# A nanobody against a DUF4258 protein

The target is a DUF4258 domain-containing protein from Gammaproteobacteria, possibly a single domain of it. The site spans several strands, neighbouring loops and a basic helical edge.

Target sequence: MSKSEPLTIAEFPLTAKSAKRILRDLAENHTGRVKFSKHARERLEERDITIQQVLCVLKSTSNRFHEGPYQTERGDWKMNVEGIASGESIRVPLTLKRHEDDPQIFIITVINI

Starting nanobody: EVQLVESGGGLVQPGGSLRLSCAASGFTFPIAEYGWFRQAPGQEREFVALIINPLGLEDYEDSAKGRFTISRDNAKNTVYLQMNSLKPEDTGVYFCAAEVLLEPLWLDVEYWGQGTQVTVSS

Structure prediction before any mutation:
Amino acid sequence: MSKSEPLTIAEFPLTAKSAKRILRDLAENHTGRVKFSKHARERLEERDITIQQVLCVLKSTSNRFHEGPYQTERGDWKMNVEGIASGESIRVPLTLKRHEDDPQIFIITVINI
Amino acid sequence: EVQLVESGGGLVQPGGSLRLSCAASGFTFPIAEYGWFRQAPGQEREFVALIINPLGLEDYEDSAKGRFTISRDNAKNTVYLQMNSLKPEDTGVYFCAAEVLLEPLWLDVEYWGQGTQVTVSS
């Protein structure tokens, strides 16, 4: 795994195991590819959850998929990742954009449990 | 043309229930998320509930948890808000919102309905 080459979606359907590897790579090595919706940014502030906590959940080897991955009509993949960061359990629903050369994560919201 | 049309508002006693509906039409892209927001006179519009497609995952503001339920019927492009145990504090204009994700910018674009009045008073 290299900072210069993100992992790609190479299988269909995308499995949870493969999705975990891709999320970890993007959050660890390609952090600029993690985008936050307007709603997500507002919820981070309201719920006192930091961007670093979200990234920790995406990178965690012990995270789990509460839902998904499911393919959208446009071919992107939605999933709901659950994990612990700084002692807080959070769920992070997100979209993984279908990749040719440019995979991206779009954070939809952040939910504290 | 893109339209969101809310219905189901009205006057209700404290402790009562209302069911709001929002019919979406004219969208050429799949709707990524539906939301409900409310606005009391003299206040900013506040988040109430969100449902995320296709997962069906729900998110609520704290005071709505346990009382309100967002749901959807994707075949009808309609989202609902079931409101139980209504309180005077729930009074306001309720707006339906729909969000689509525009490529390549990953910019969420919000579409809003006209609102439906909910009044909770004795």
């Amino acid at each position: 795994m290299s900072k210069s080459e993100p992992l790609t979606i190479a299988e269909f359907p995308l499995t949870a195991k493969s999705a975990k590897r891709i999320l970890r790579d993007l959050a660890e090595n390609h952090t600029g590819r993690v985008k936050f919706s307007k709603h997500a940014r507002e919820r981070l502030e309201e719920r006192d959850i930091t961007i670093q906590q979200v990234l920790c959940v995406l990178k965690s080897t012990s995270n789990r998929f509460h839902e998904g991955p499911y393919q959208t009509e446009r071919g992107d993949w939605k999933m709901n990742v659950e994990g612990i960061a700084s002692g807080e359990s959070i769920r992070v629903p997100l979209t993984l954009k279908r990749h040719e050369d440019d995979p991206q994560i779009f954070i939809i919201t952040v939910i504290n449990i | 043309e893109v339209q969101l049309v809310e219905s189901g508002g009205g006057l209700v006693q404290p402790g009562g229930s209302l069911r709001l509906s929002c019919a979406a039409s004219g969208f050429t892209f799949p709707i990524a998320e539906y939301g409900w927001f409310r606005q009391a006179p003299g206040q900013e519009r506040e988040f109430v509930a969100l449902i995320i497609n296709p997962l069906g995952l729900e998110d609520y503001e704290d005071s709505a948890k346990g009382r309100f339920t967002i749901s959807r019927d994707n075949a009808k492009n309609t989202v609902y808000l079931q409101m139980n145990s209504l309180k005077p504090e729930d009074t306001g204009v309720y707006f339906c919102a729909a969000e689509v994700l525009l490529e390549p910018l990953w910019l969420d674009v919000e579409y809003w309905g006209q609102g439906t009045q909910v009044t909770v008073s004795s």

Numbering is sequential along each chain and follows no antibody scheme. All structures and binding effects are computed, not measured, and may be mistaken. Each variant makes replacements in the working design, the best binder so far.

## The CDR loops across the site

With the starting design as baseline, changing glutamate 33 to serine and aspartates 59 and 108 to histidine lowers predicted affinity. No reliable pose emerges. Originally, binder Glu33 rests against target Ile108, Asp59 forms a salt bridge with target Arg47, and Asp108 hydrogen-bonds to the backbone of target Lys38. Removing acids near a basic edge is a plausible cost.

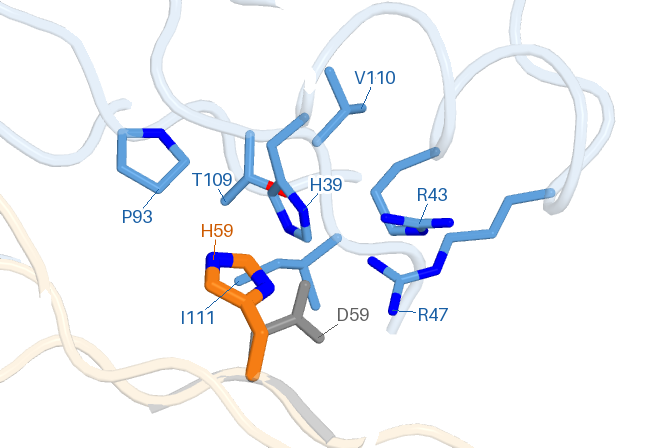
Aspartate 59 to histidine on the earlier pose, near target Arg47 and Thr109, with the old side chain gray, the new orange and target residues blue. These views use one predicted model apiece and draw its polar contacts as dashes; the text counts only contacts that most of the models share.

One change is made in CDR3: leucine 101 to aspartate. The predicted outcome is a large improvement. The residue keeps its backbone hydrogen bond to target Arg74, now also lies against it, and gains a hydrogen bond to target Thr72. These gains apparently outweigh the like charge of nearby target Asp76. This becomes the working design.

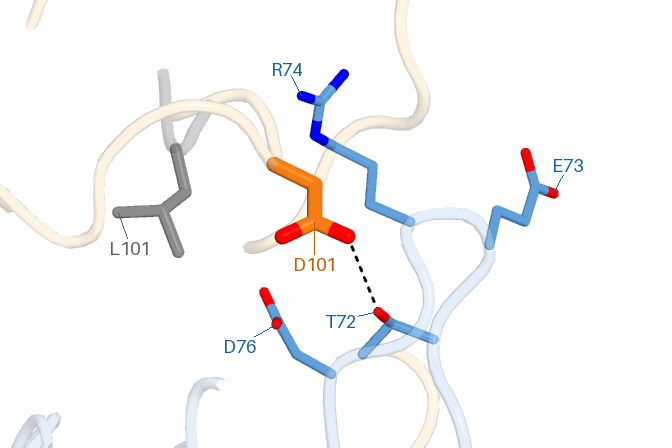
Leucine 101 to aspartate on the new pose, beside target Thr72, Arg74 and Asp76.

## The strand face and adjoining loop

The complex bearing glutamate 33 to tyrosine, isoleucine 52 to valine, leucine 55 to valine and tryptophan 106 to leucine is predicted to be far looser. Its geometry is uncertain. The replacements remove a salt bridge to target Lys78 and shrink side chains covering target Pro93, Tyr70 and His39, any of which could matter.

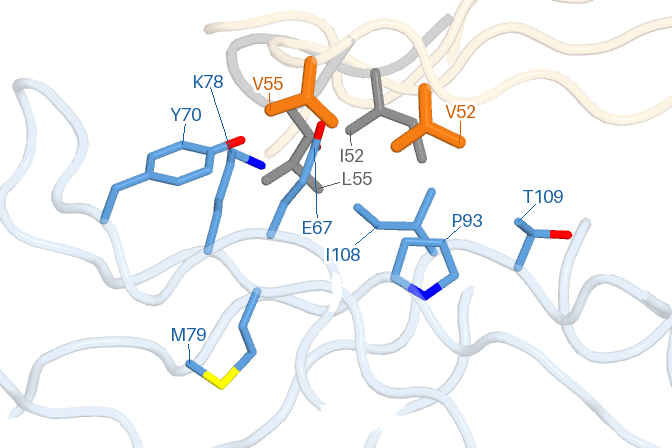
Leucine 55 and isoleucine 52 to valine, near target Tyr70, Lys78 and Pro93.

Isoleucine 52 to leucine is evaluated alone, and the modelled binder is far weaker. This CDR2 residue still meets target Pro93 and Ile108 but loses target Lys78. Since the side chains are isomers, the position probably depends on branching as well as hydrophobicity.

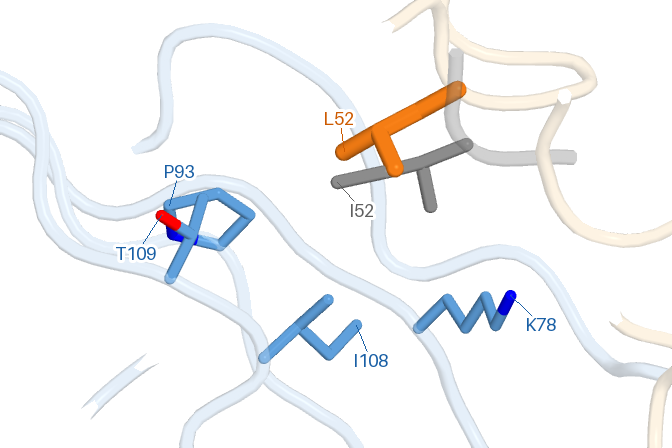
Isoleucine 52 to leucine, near target Lys78, Pro93 and Ile108.

Against the working design, combining alanine 32 to leucine, aspartate 101 to lysine and leucine 102 to threonine lowers predicted affinity. Binder Leu32 keeps the backbone bond to target Lys78, Thr102 trades target Arg74 for Thr95, and Lys101 finds no lasting partner. A positive charge near target Arg74 may be unwelcome.

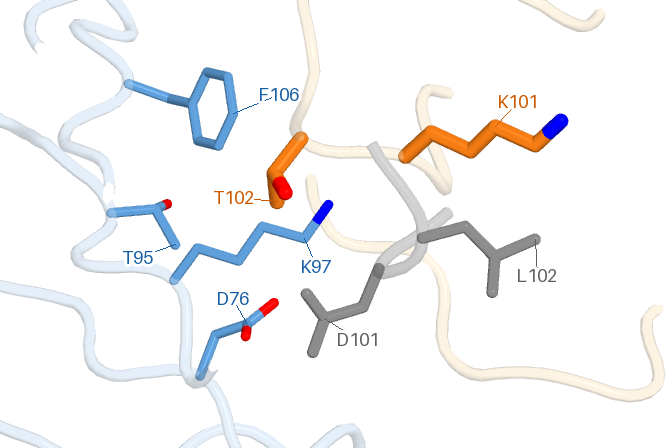
Aspartate 101 to lysine and leucine 102 to threonine on the new pose, with target Asp76 and Thr95.

The binder receives isoleucine 52 to tyrosine, leucine 102 to glutamine and leucine 107 to aspartate. Predicted binding declines steeply, and the binder cannot be placed reliably. Tyrosine may crowd target Pro93 and Ile108, though the leucines, which lay against target Arg74 and grazed target Lys38, could also contribute.

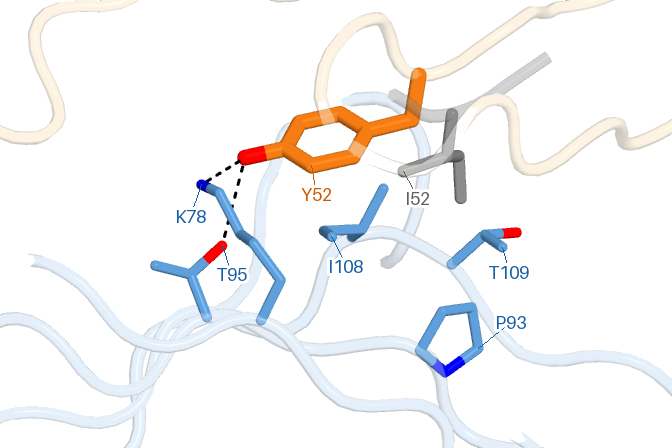
Isoleucine 52 to tyrosine, near target Pro93 and Ile108.

With leucine 55 to phenylalanine, the modelled complex is about as tight as before. The ring retains target Tyr70, Lys78 and Met79 and reaches target Glu67 and Asn80, while binder Asp59 loses its hydrogen bond to target Thr109. The effects may cancel, and leucine stays.

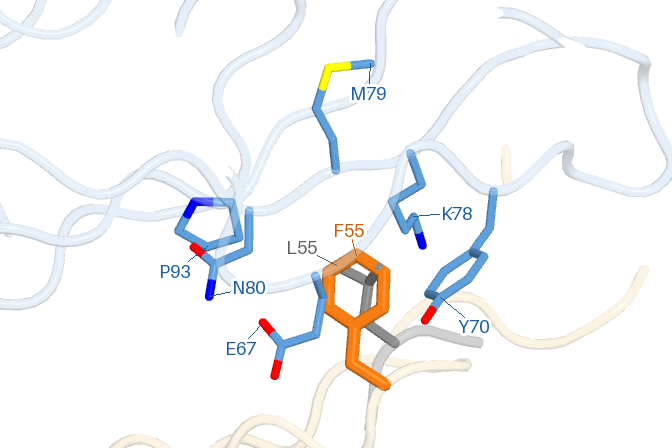
Leucine 55 to phenylalanine, among target Glu67, Tyr70 and Asn80.

## CDR1 and CDR3

Isoleucine 31 to asparagine, glutamate 99 to arginine, glutamate 103 to aspartate and leucine 107 to aspartate are evaluated together, giving a tighter predicted binder. Where isoleucine had no stable partner, Asn31 hydrogen-bonds to target Glu73 and, through its backbone, target Lys78. The other replacements only brush the target, so Asn31 is a plausible but unproven cause. All four carry forward.

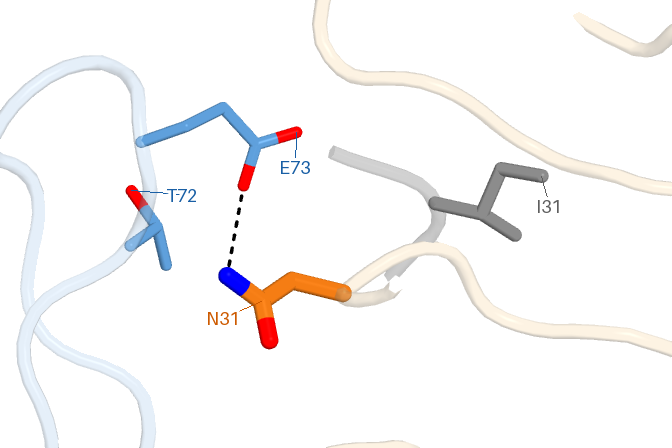
Isoleucine 31 to asparagine on the new pose, beside target Thr72 and Glu73.

Changing asparagine 31 to aspartate, glutamate 33 to asparagine and proline 104 to threonine keeps predicted affinity at the new baseline. Binder Asp31 brings like charge near target Glu73, and Asn33 offers target Lys78 a hydrogen bond instead of a salt bridge. Binder Asp101 now pairs with that lysine, perhaps compensating, while Thr104 remains peripheral. None is kept.

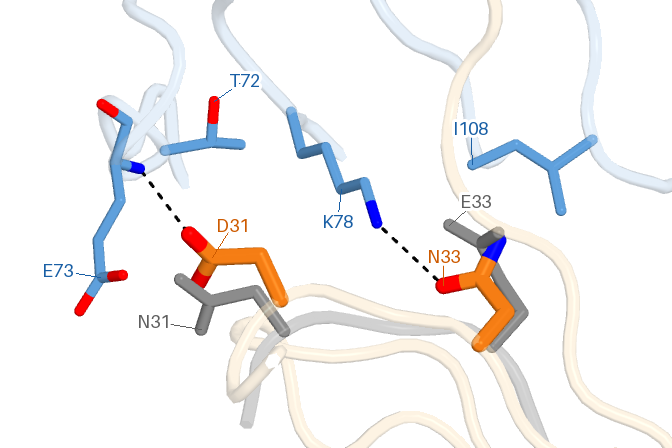
Asparagine 31 to aspartate and glutamate 33 to asparagine, near target Glu73 and Lys78.

## CDR2 from strands to helix

A single change is made: leucine 55 to glycine. The computed outcome is a large decline. Leucine covered target Tyr70, Lys78 and Met79, whereas glycine merely skims target Glu67, suggesting that this patch needs a substantial side chain.

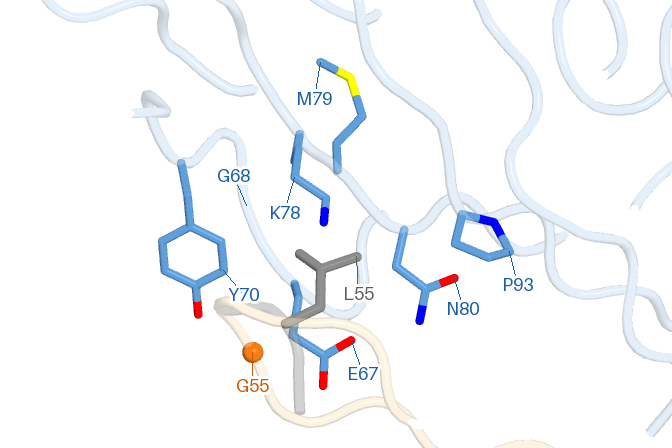
Leucine 55 to glycine, near target Tyr70, Lys78 and Met79.

The complex bearing aspartate 59 to glycine is expected to be far looser, and has no dependable pose. Glycine can supply neither the salt bridge to target Arg47 nor side-chain packing against target Ile111, so the aspartate probably acts as an anchor.

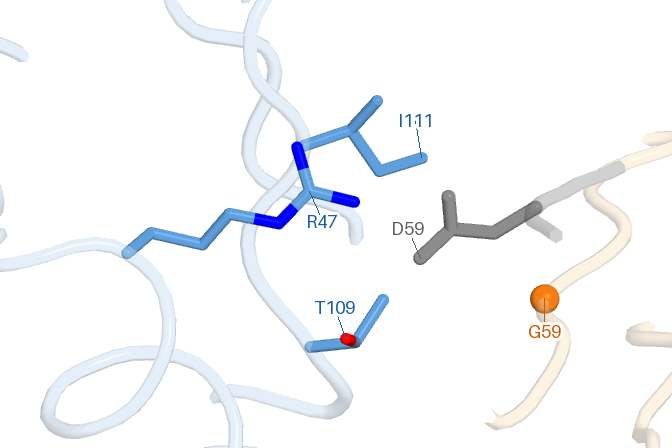
Aspartate 59 to glycine, beside target Arg47 and Ile111.

Asparagine 31 to glutamine, isoleucine 52 to valine, asparagine 53 to tyrosine and aspartate 59 to glutamine together give a far weaker predicted binder. Its placement is unresolved. Losing the charge facing target Arg47 may hurt, as may trimming the isoleucine or disturbing the asparagines' backbone bonds to target Lys78.

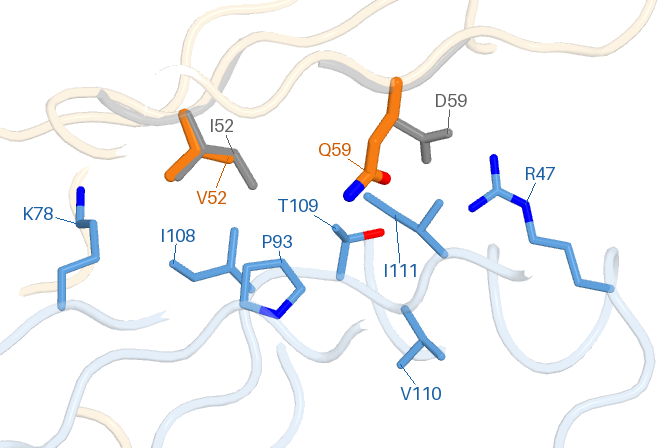
Aspartate 59 to glutamine and isoleucine 52 to valine on the earlier pose, with target Arg47 and Pro93.

Relative to the working design, leucine 55 to arginine sharply lowers predicted affinity. Arginine leaves target Tyr70, Lys78 and Met79 for target Glu67, and binder Asn53 loses its backbone bond to target Lys78. A long, charged side chain seems a poor substitute for nonpolar packing beside a lysine.

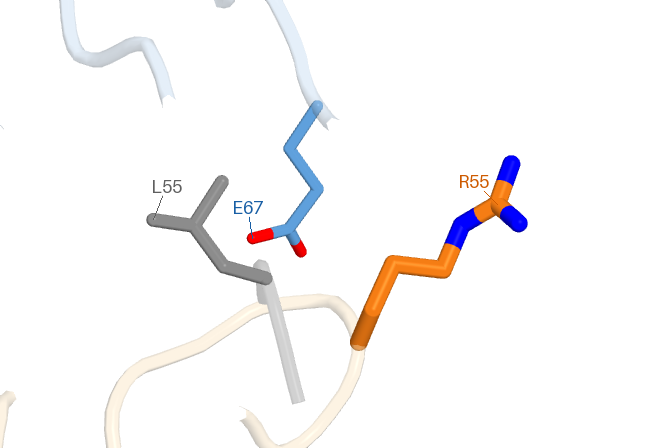
Leucine 55 to arginine on the new pose, beside target Glu67.

The binder receives phenylalanine 29 to arginine, isoleucine 52 to proline, asparagine 53 to leucine and arginine 99 to leucine. Predicted binding falls greatly, with no trustworthy pose. Binder positions 29 and 99 had little or no contact. Proline might distort the CDR2 backbone where it bonds to target Lys78, but its effect is not isolated.

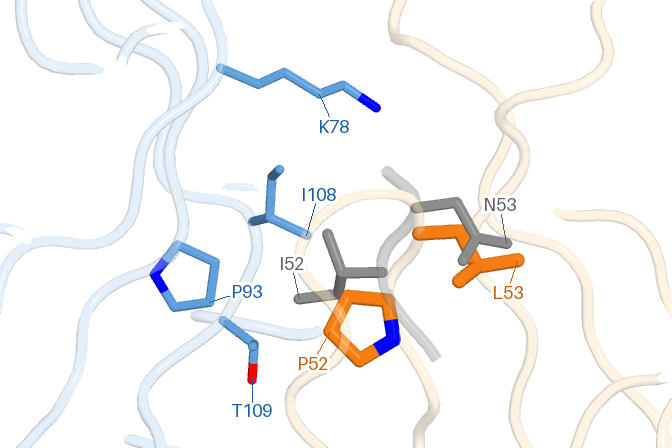
Isoleucine 52 to proline and asparagine 53 to leucine, near target Lys78 and Pro93.

## The CDR2 tip and neighbouring loops

The complex bearing leucine 57 to threonine, valine 100 to aspartate and proline 104 to glycine is predicted to be tighter. Binder Thr57 exchanges packing against target Asn80, Pro93 and Ile111 for hydrogen bonds to target Glu67 and Asn80. A hydroxyl may suit this polar spot. Binder Asp100 has no steady contact and Gly104 only faint ones, though either could reshape CDR3. All three enter the working design.

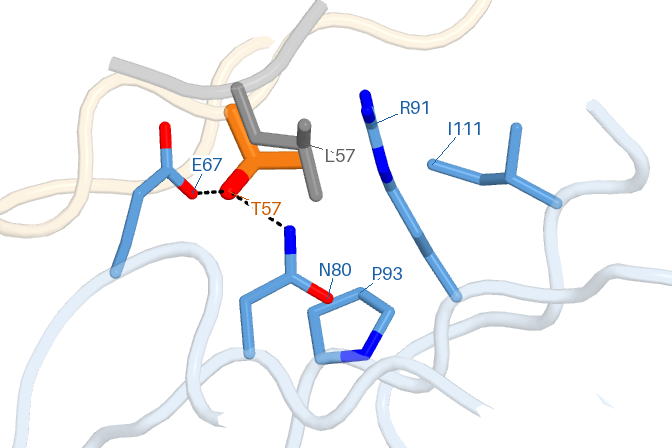
Leucine 57 to threonine, near target Glu67 and Asn80.

Proline 54 to phenylalanine, leucine 55 to tryptophan and leucine 102 to tyrosine are evaluated, and the modelled binder is far weaker. The CDR2 rings additionally reach target Thr72 and Asn80. However, binder Asn31 and Asn53 lose their backbone bonds to target Lys78, and position 102 loses its own to target Arg74. Added bulk may push the loops out of alignment.

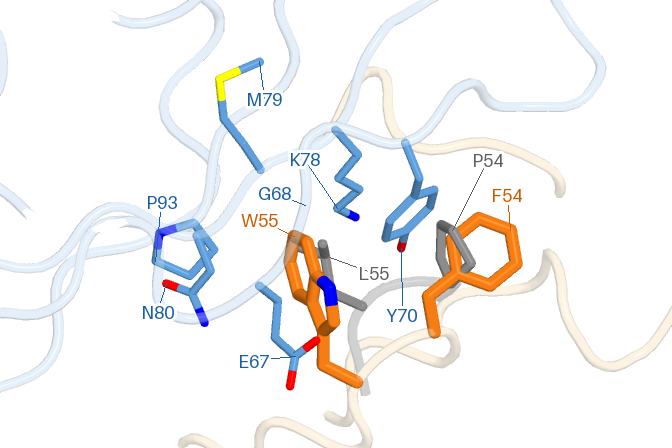
Leucine 55 to tryptophan and proline 54 to phenylalanine, near target Tyr70 and Lys78.

Against the same baseline, leucine 55 to phenylalanine, threonine 57 to tyrosine and leucine 102 to tyrosine greatly lower predicted affinity. No convincing pose results. Phenylalanine alone was tolerated earlier, so suspicion falls on the tyrosines, which replace residues bonded to target Glu67, Asn80 and Arg74, or on combined crowding.

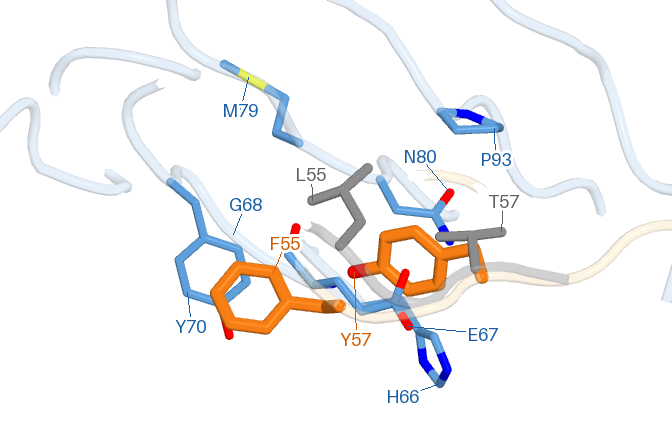
Leucine 55 to phenylalanine and threonine 57 to tyrosine, near target Glu67 and Asn80.

The binder receives asparagine 31 to proline, leucine 50 to valine and glycine 56 to tyrosine. The predicted outcome is a decline. Binder Pro31 loses target Thr72 and the backbone bond to target Lys78, while Val50 no longer reaches target Thr109. New backbone bonds from binder Tyr56 and Thr57 to target Glu67 apparently do not compensate.

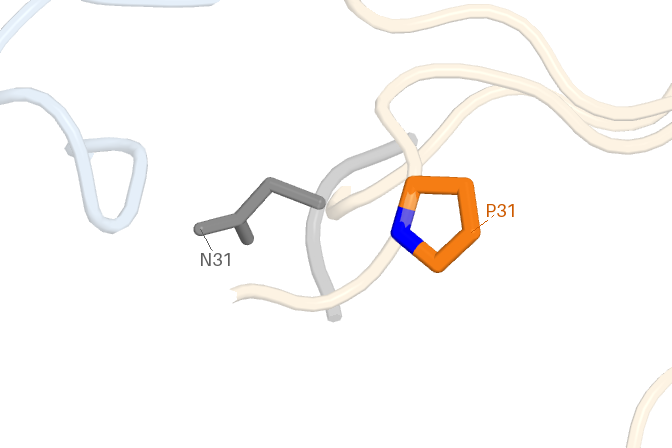
Asparagine 31 to proline on the new pose, with no target residue close enough to draw.

## The whole interface

The best design carries Asn31, Thr57, Arg99, Asp100, Asp101, Asp103, Gly104 and Asp107. It is predicted to bind far better than the start, with moderate confidence in its interface.

Final sequence: EVQLVESGGGLVQPGGSLRLSCAASGFTFPNAEYGWFRQAPGQEREFVALIINPLGTEDYEDSAKGRFTISRDNAKNTVYLQMNSLKPEDTGVYFCAARDDLDGLWDDVEYWGQGTQVTVSS

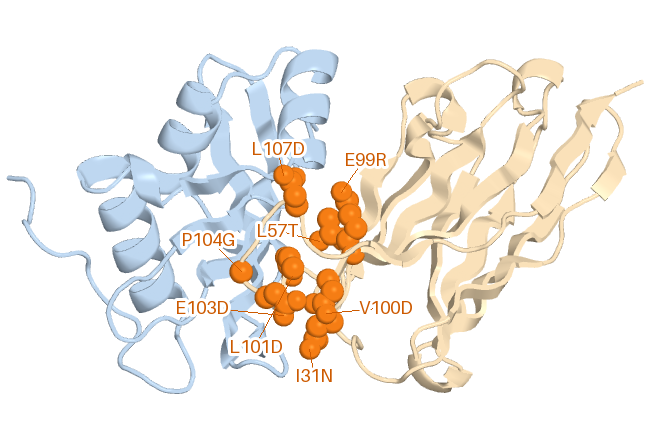
The final complex, with the target pale blue, the binder pale orange and replaced side chains as orange spheres.

The predictions favor a binder anchored by CDR2: isoleucine at 52 against target Pro93 and Ile108, leucine or phenylalanine at 55 over target Tyr70, Lys78 and Met79, and aspartate at 59 facing target Arg47. Around this core they favor small polar side chains, most clearly Asp101, with Asn31 and Thr57 supported only in combinations. They also favor keeping the backbone bonds from binder positions 31 and 53 to target Lys78.

They argue against reshaping binder position 52, putting glycine or arginine at 55, removing the acid at 59, and loading the CDR2 tip with several aromatic rings.